Mutating a minibinder against a Curtobacterium mRNA interferase

The starting design is a 67-residue minibinder that lays two helices against an mRNA interferase from Curtobacterium sp. Leaf261. All structures and binding outcomes here come from computation, and none is measured.

Target sequence: MVIRRGDVHWARLTQTDGLVKRRPVLVVQADRFNRSRIGSVLVVPLTSNTAAGEYPGNVFVPSSVSGLARDSVVTTPEVRSLQRHEVDERIAELPLSLVRDVDRGLRLVLGL

Starting binder: SMSEAEFQRQLAGEYSDFEESLAGIKQAQKEMGIDPDQAEKDFKKYKRLPEKQLKILIEMLEAEYNA

Computed backbone of the complex, before any changes:
């Protein structure tokens, strides 16, 4: 399976209560790392709680763009490191204009 | 503390980023081939989120300037 920055995948995420939930995630790890032997992938989850889109740095993704059943929000402060085997099938390739919005949001929330 | 010139520069930057976010939604809809009538309905709904984000960012900037 090819993992590329800007792609949305299903992934298995461990929640704060310890339960594993299948969630959509956006790959934010640079492709030279994705092509390497590193065992981990940096991702940001998408939430269907669209109110999260009101928070600066977060990026709204319409369902028509993501191919998901519901509108979603990329929650840029929630950067997660997953094992490659926890990343499942690709859902969509996010349009470059929205990837640039995510880049700006990441720089904002990380103080870069 | 932040000078007035720096405040105005950052304020203009926030509005510029806001306009880019709106343009990004429209560009994404175009790239995906979304029906124009549906795209307009979706855009009217979705633009409220960047508007709320802008308000919060401006409030944060004003608080910093007035500190």
């Amino acid at each position: 399976m090819v993992i590329r920055r800007g792609d949305v995948h299903w992934a298995r995420l461990t929640q704060t209560d310890g339960l594993v939930k299948r969630r959509p995630v956006l790959v934010v790890q640079a492709d030279r790392f994705n092509r390497s032997r590193i065992g981990s992938v940096l991702v940001v989850p998408l939430t269907s709680n669209t109110a999260a889109g009101e928070y600066p740095g977060n990026v709204f993704v319409p369902s028509s763009v993501s191919g998901l059943a519901r509108d979603s929000v990329v929650t840029t402060p929630e950067v997660r490191s997953l094992q490659r085997h926890e990343v499942d099938e690709r859902i969509a390739e996010l349009p470059l204009s929205l990837v640039r919005d995510v880049d700006r949001g990441l720089r904002l929330v990380l103080g870069l | 503390s932040m000078s007035e010139a720096e405040f105005q520069r950052q304020l203009a930057g926030e509005y510029s980023d806001f306009e880019e976010s709106l343009a990004g939604i429209k560009q994404a809809q175009k790239e995906m081939g979304i029906d124009p009538d549906q795209a307009e309905k979706d855009f009217k709904k979705y633009k409220r989120l960047p508007e709320k984000q802008l308000k919060i960012l401006i409030e944060m900037l004003e608080a910093e300037y007035n500190a």

The binder's first helix runs along a target helix bearing Ser97, Leu98, Asp101 and Arg104, and reaches on to the target's Pro95 and Val65. The second helix covers the target's stretch from Gly53 to Pro62, with further contacts at Asp71 and Leu108. Each mutant is made from the best design so far and compared with it.

1. Are the binder mutations glutamate 20 to proline and glycine 24 to serine deleterious to binding? Yes, they are predicted to be severely so, and no reliable pose emerges. In the first helix, Glu20 forms a salt bridge with the target's Arg104, and the Gly24 backbone hydrogen-bonds to its Ser97. Proline removes the charge and tends to disrupt helices, while serine may crowd a close approach. Either could be responsible.

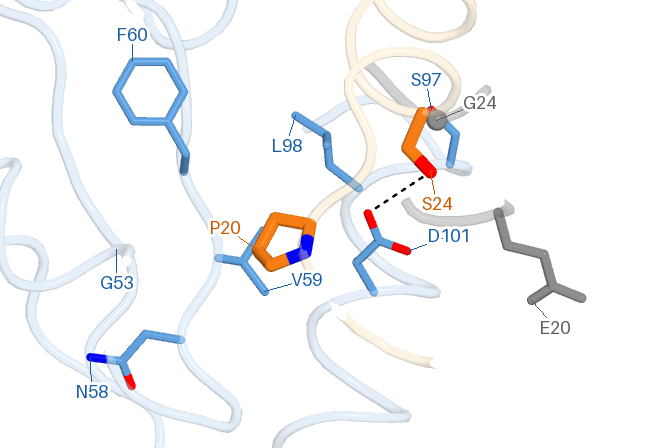
Binder mutations glutamate 20 to proline and glycine 24 to serine near the target's Ser97, Leu98 and Asp101, with old side chains gray, new ones orange and target residues blue. Only one of the repeated predictions is pictured each time, with dashes for its possible hydrogen bonds; only those that persist from model to model count as bonds in the text.

2. Can you tell me whether glutamine 53 to lysine, with leucine 57 to proline, damages the interface? Yes, predicted binding suffers greatly, and the binder's placement becomes uncertain. In the second helix, Gln53 hydrogen-bonds to the backbone of the target's Gly53, Tyr55 and Asn58, while Leu57 rests on its Pro56 and Leu108. Lysine cannot both donate and accept hydrogen bonds as an amide does, and proline may distort the helix.

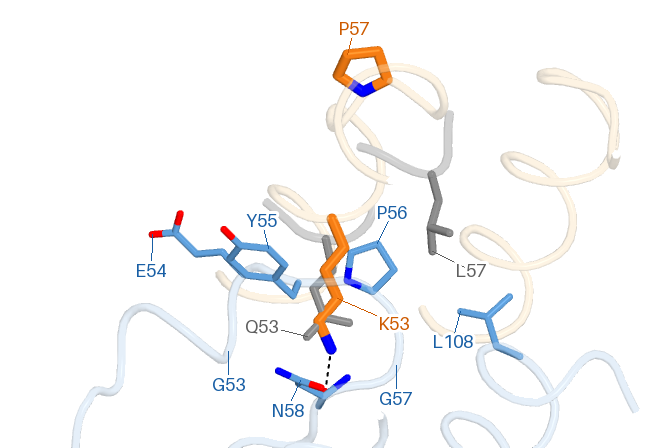
Glutamine 53 to lysine and leucine 57 to proline, with the target's Gly53 to Asn58 and Leu108.

3. What is the expected outcome of glutamine 53 to valine alone? Binding is likely much impaired, with no dependable model of the complex. Valine is short and nonpolar, so it cannot reproduce the glutamine's bonds to the target backbone. Because the mutation stands alone, it suggests that Gln53 helps anchor the starting design.

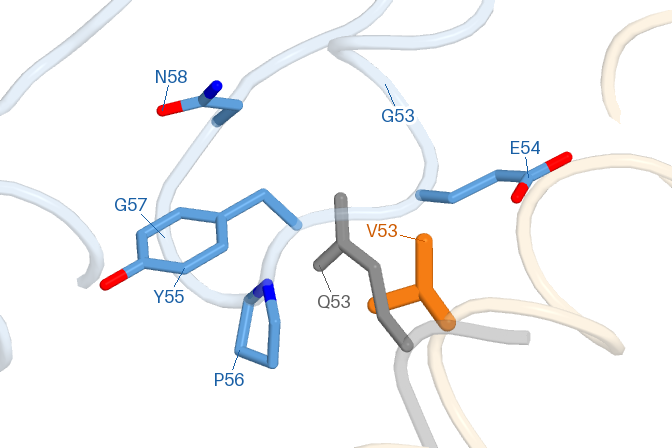
Glutamine 53 to valine beside the target's Gly53, Tyr55, Pro56 and Asn58.

4. Is glutamine 53 to phenylalanine, with leucine 57 to proline, deleterious? Yes, heavily so in the prediction, which settles on no pose. An aromatic ring offers packing surface but no partner for the backbone groups that Gln53 satisfies. The proline again puts the helix and its contact with the target's Leu108 at risk, so the blame cannot be divided.

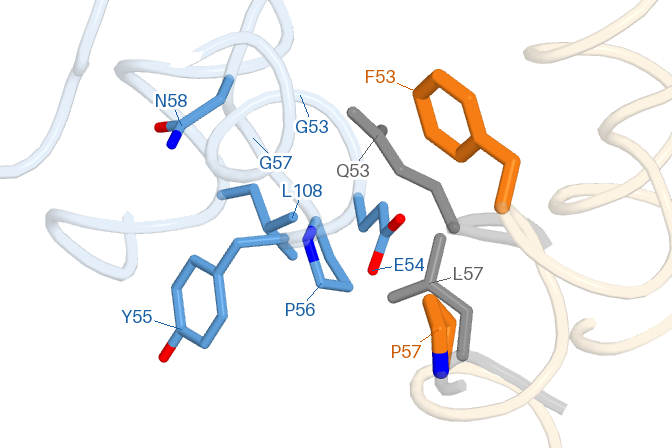
Glutamine 53 to phenylalanine and leucine 57 to proline, laid onto the earlier design's pose near the target's Tyr55, Pro56 and Leu108.

5. Do glutamate 31 to leucine and leucine 49 to isoleucine damage the interface? Yes, binding likely suffers badly, and the binder cannot be placed with confidence. Glu31, in the first helix, only grazes the target's Pro95 and Leu96. Leu49, in the second, sits against its Gly53, Glu54 and Phe60. Isoleucine branches closer to the backbone and may fit that surface poorly, though the pair does not isolate it.

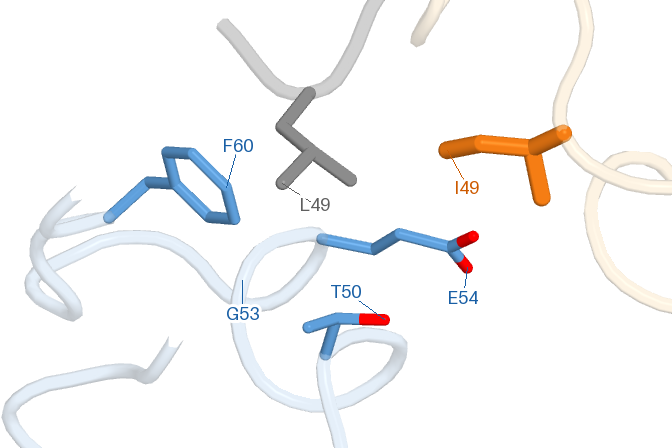
Leucine 49 to isoleucine, laid onto the earlier design's pose by the target's Thr50, Gly53, Glu54 and Phe60.

6. How is leucine 49 to methionine expected to fare? Far worse than the best design so far, again without a trustworthy pose. Methionine is similarly hydrophobic but unbranched and more flexible. Hydrophobicity alone is apparently not enough beside the target's Phe60, although the contacts do not explain so large a loss.

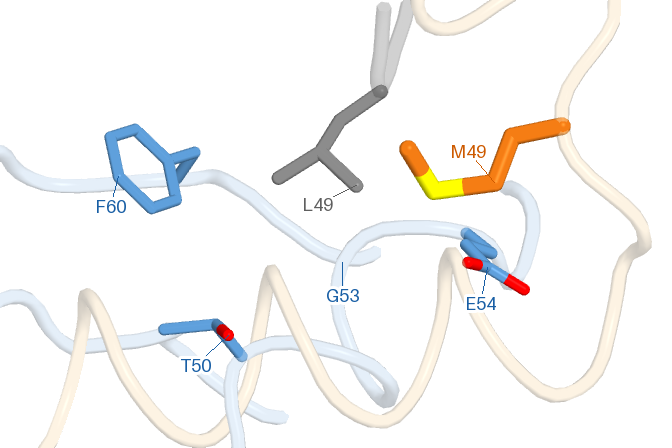
Leucine 49 to methionine, laid onto the earlier design's pose by the target's Gly53, Glu54 and Phe60.

7. Are methionine 32 to tyrosine and leucine 57 to serine deleterious? Yes, the predicted loss is large, and no convincing complex forms. Met32, at the end of the first helix, lies against the target's Val65 and Pro95, where a rigid ring may adapt less well. Serine is probably too small and polar to replace Leu57 against the target's Pro56 and Leu108. Both may contribute.

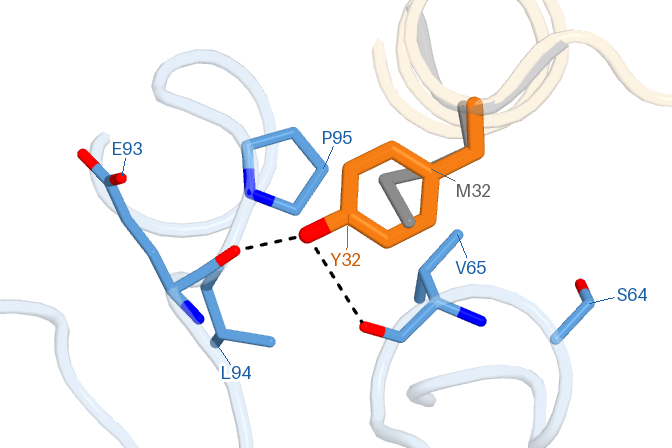
Methionine 32 to tyrosine near the target's Ser64, Val65 and Pro95.

8. Would you say that glutamine 27 to methionine, with tyrosine 46 to leucine, harms the interface? Yes, predicted binding falls sharply, and the pose is unresolved. Gln27, in the first helix, touches the target's Ser97, and Tyr46, in the second, covers its Phe60 and Pro62. The mutant gives up a polar amide and a broad aromatic face, and either loss could matter.

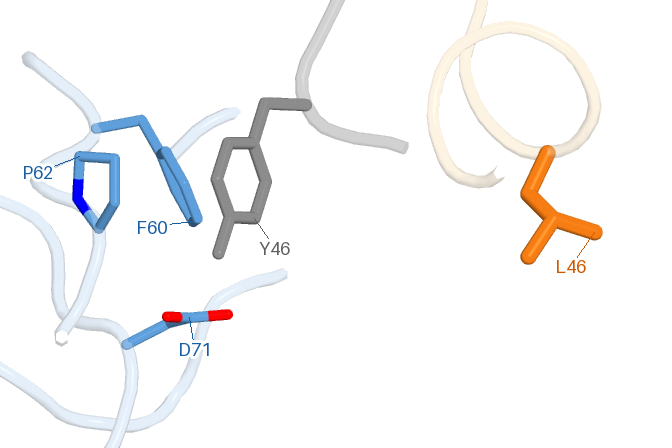
Tyrosine 46 to leucine, laid onto the earlier design's pose near the target's Phe60, Pro62 and Asp71.

9. What is expected of glutamine 27 to tyrosine? Binding is likely far weaker, with no reliable placement. A bulky ring may be unwelcome beside the target's Ser97, but the modest original contact does not explain the size of the drop. The starting design remains the best so far.

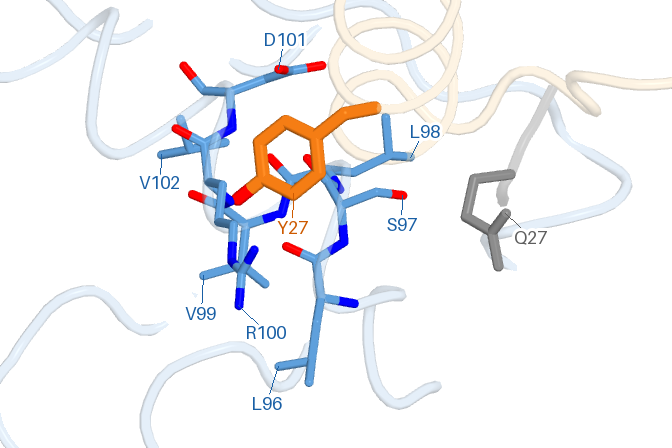
Glutamine 27 to tyrosine, laid onto the earlier design's pose along the target's Leu96 to Val102.

10. Are isoleucine 25 to phenylalanine and aspartate 37 to lysine deleterious? No, they are predicted to be highly advantageous, and both are carried forward. Ile25, in the first helix, has no steady target contact, whereas Phe25 reaches the target's Pro62 and Leu98. Position 37, in the second helix, stays clear of the target. The binder's Asp17 also gains a salt bridge to Arg104, its Ser21 a hydrogen bond to Asp101, and its Asp42 a contact with Pro62. Meanwhile its Gln27 leaves Ser97 and its Tyr46 leaves Pro62. The ring covering a hydrophobic patch is the plausible cause, but it is not tested alone.

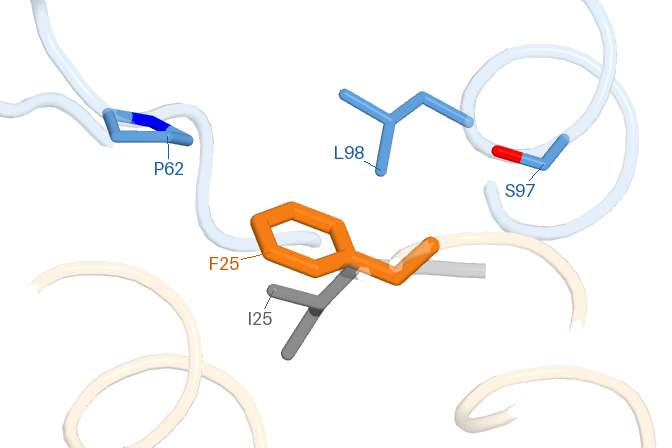
Isoleucine 25 to phenylalanine with the target's Pro62, Ser97 and Leu98.

11. Can you say whether glycine 24 to alanine damages the interface? Yes, binding likely suffers greatly, and the modelled pose is no longer dependable. The Gly24 backbone comes close enough to hydrogen-bond to the target's Ser97, and even a methyl group may push the helices apart. This fits the result for the earlier mutant containing serine here.

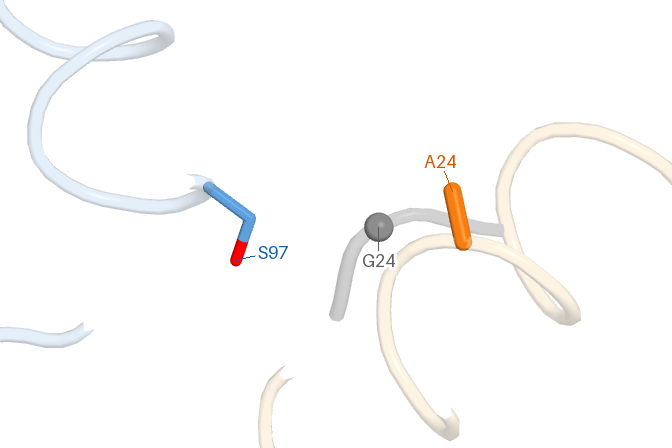
Glycine 24 to alanine opposite the target's Ser97.

12. What outcome is expected from glutamine 10 to arginine with glutamate 14 to leucine? Binding is likely improved, and this becomes the best design so far. Neither first-helix position steadily touches the target, before or after. Elsewhere, the binder's Met32 loses contact with Pro95, its Ile34 with Ser64, and its Gln53 a hydrogen bond to the target's Gly57 backbone. These contacts do not explain the gain, which might reflect altered charge or helix stability.

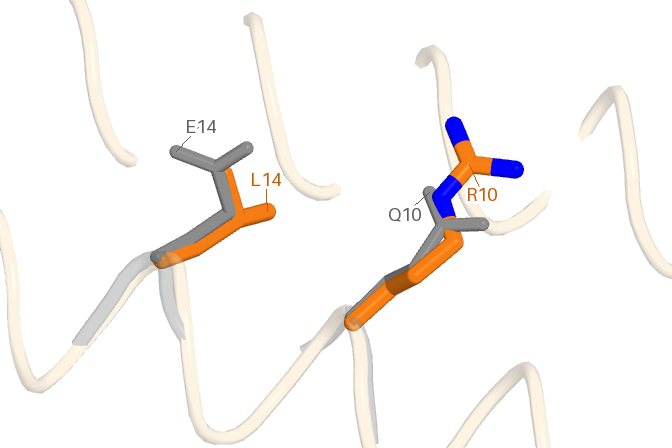
Glutamine 10 to arginine and glutamate 14 to leucine, with no target residue close enough to draw.

13. Is serine 16 to alanine deleterious? No, it is predicted to be about neutral, and it is not kept. Alanine generally suits a helix, but neither residue at this first-helix position engages the target. A new contact between the binder's Tyr46 and the target's Leu98 brings no clear benefit.

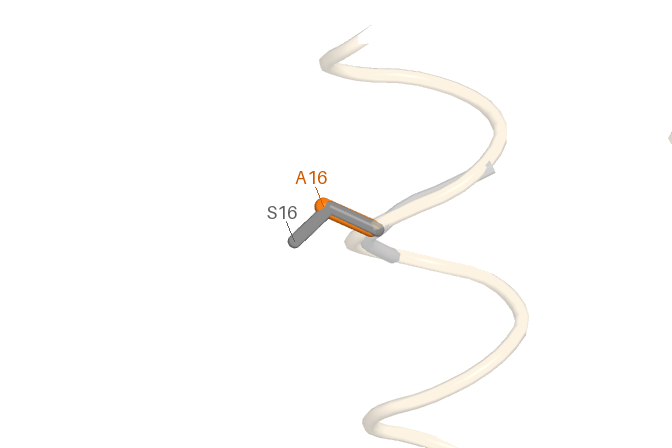
Serine 16 to alanine, with no target residue close enough to draw.

14. Do leucine 49 to tyrosine and glutamine 53 to proline damage the interface? Yes, binding likely suffers, though the binder stays docked. Tyr49 keeps the leucine's contacts and adds the target's Thr50, so a larger residue can fit here. The binder's Tyr46 also meets Leu98. Pro53 touches the target's Glu54 and Pro56 but makes none of the glutamine's hydrogen bonds. Their loss probably outweighs the extra packing, although the mutations are not separated.

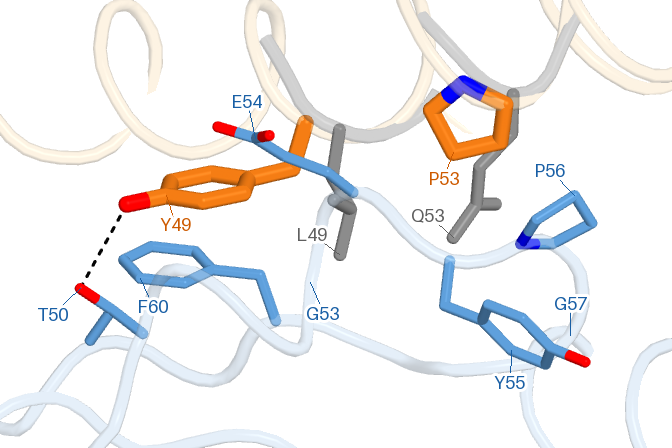
Leucine 49 to tyrosine and glutamine 53 to proline, with the target's Thr50, Glu54, Pro56 and Phe60.

15. How is methionine 32 to histidine expected to compare? Binding is likely much impaired. His32 keeps the contact with the target's Val65 and adds Pro95, but the binder's Phe25 loses Leu98. The binder's Asp42 also leaves Pro62 and the like-charged Asp71. A rigid, partly polar ring seems to shift the binder at the expense of packing elsewhere, in keeping with the earlier mutant containing tyrosine here.

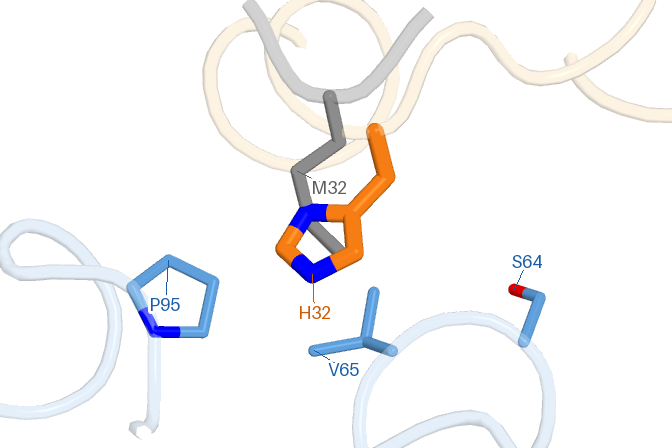
Methionine 32 to histidine near the target's Ser64, Val65 and Pro95.

16. Is proline 50 to methionine deleterious? No, it is predicted to be advantageous, and it is carried forward. Neither residue steadily contacts the target, but the binder's Lys45 now packs against and hydrogen-bonds to the target's Thr50, and its Ile34 regains Ser64. Removing a proline may let the second helix settle into a better position.

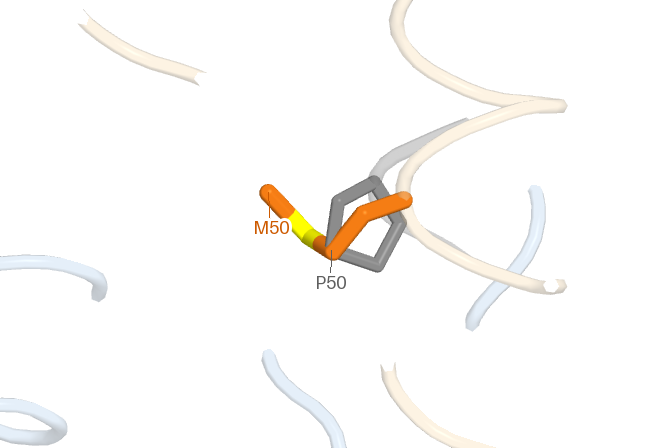
Proline 50 to methionine, with no target residue close enough to draw.

17. Could you tell me whether glutamate 20 to aspartate, with phenylalanine 25 to methionine, damages the interface? No, binding likely holds about level, and the pair is not adopted. The shorter Asp20 loses the salt bridge and only brushes the target's Arg104, while Met25 still covers its Pro62 and Leu98. Unless the effects cancel, this suggests that the salt bridge is dispensable and that the patch does not require a ring.

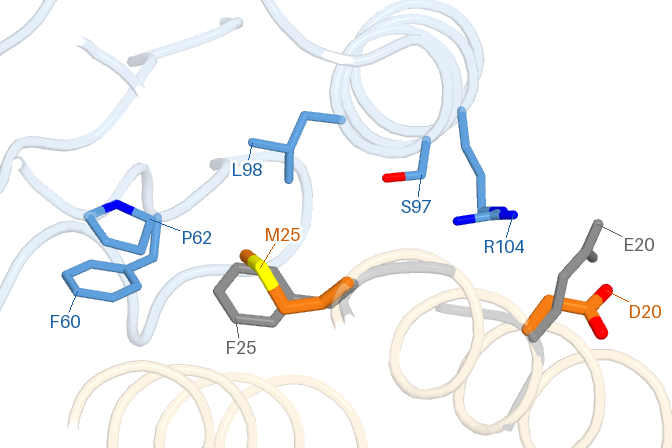
Glutamate 20 to aspartate and phenylalanine 25 to methionine, with the target's Pro62, Leu98 and Arg104.

The best design overall is mutant 16, which carries Arg10, Leu14, Phe25, Lys37 and Met50. Its interface is modelled with confidence, and it is predicted to bind far better than the start.

Final binder: SMSEAEFQRRLAGLYSDFEESLAGFKQAQKEMGIDPKQAEKDFKKYKRLMEKQLKILIEMLEAEYNA

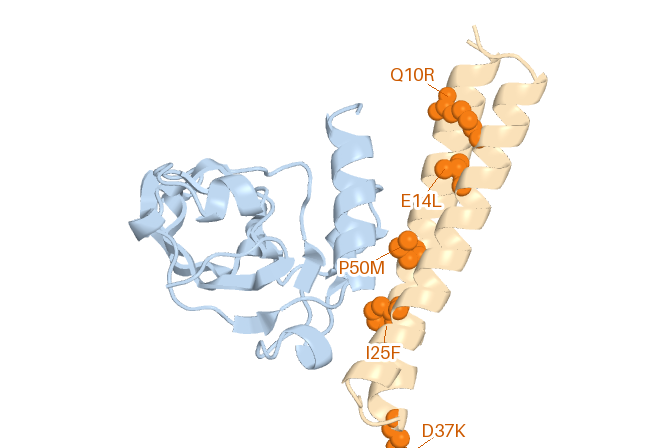
The whole final complex, with the target pale blue, the binder pale orange and side chains that differ from the start as orange spheres.

What does this target want from a binder? On the first helix, the predictions favor glycine at 24 against the target's Ser97, a large hydrophobic side chain at 25 over its Pro62 and Leu98, and flexible methionine at 32 beside its Val65. The binder's Asp17, Glu20 and Ser21 supply polar partners for the target's Arg104 and Asp101, with some apparent latitude at 20.

On the second helix, they favor glutamine at 53 to bond with the target backbone, leucine at 49 against the target's Phe60, and methionine over proline at 50. The binder's Tyr46 and Leu57 also seem worth keeping, though they are only mutated in pairs. Its Lys45 and Lys52 form salt bridges with the target's Asp71 and Glu54.

The predictions disfavor a side chain at binder position 24, rings at 27 or 32, loss of the amide at 53, and probably new prolines in either helix. Extra contacts alone are a poor guide, and positions away from the target can still improve predicted binding.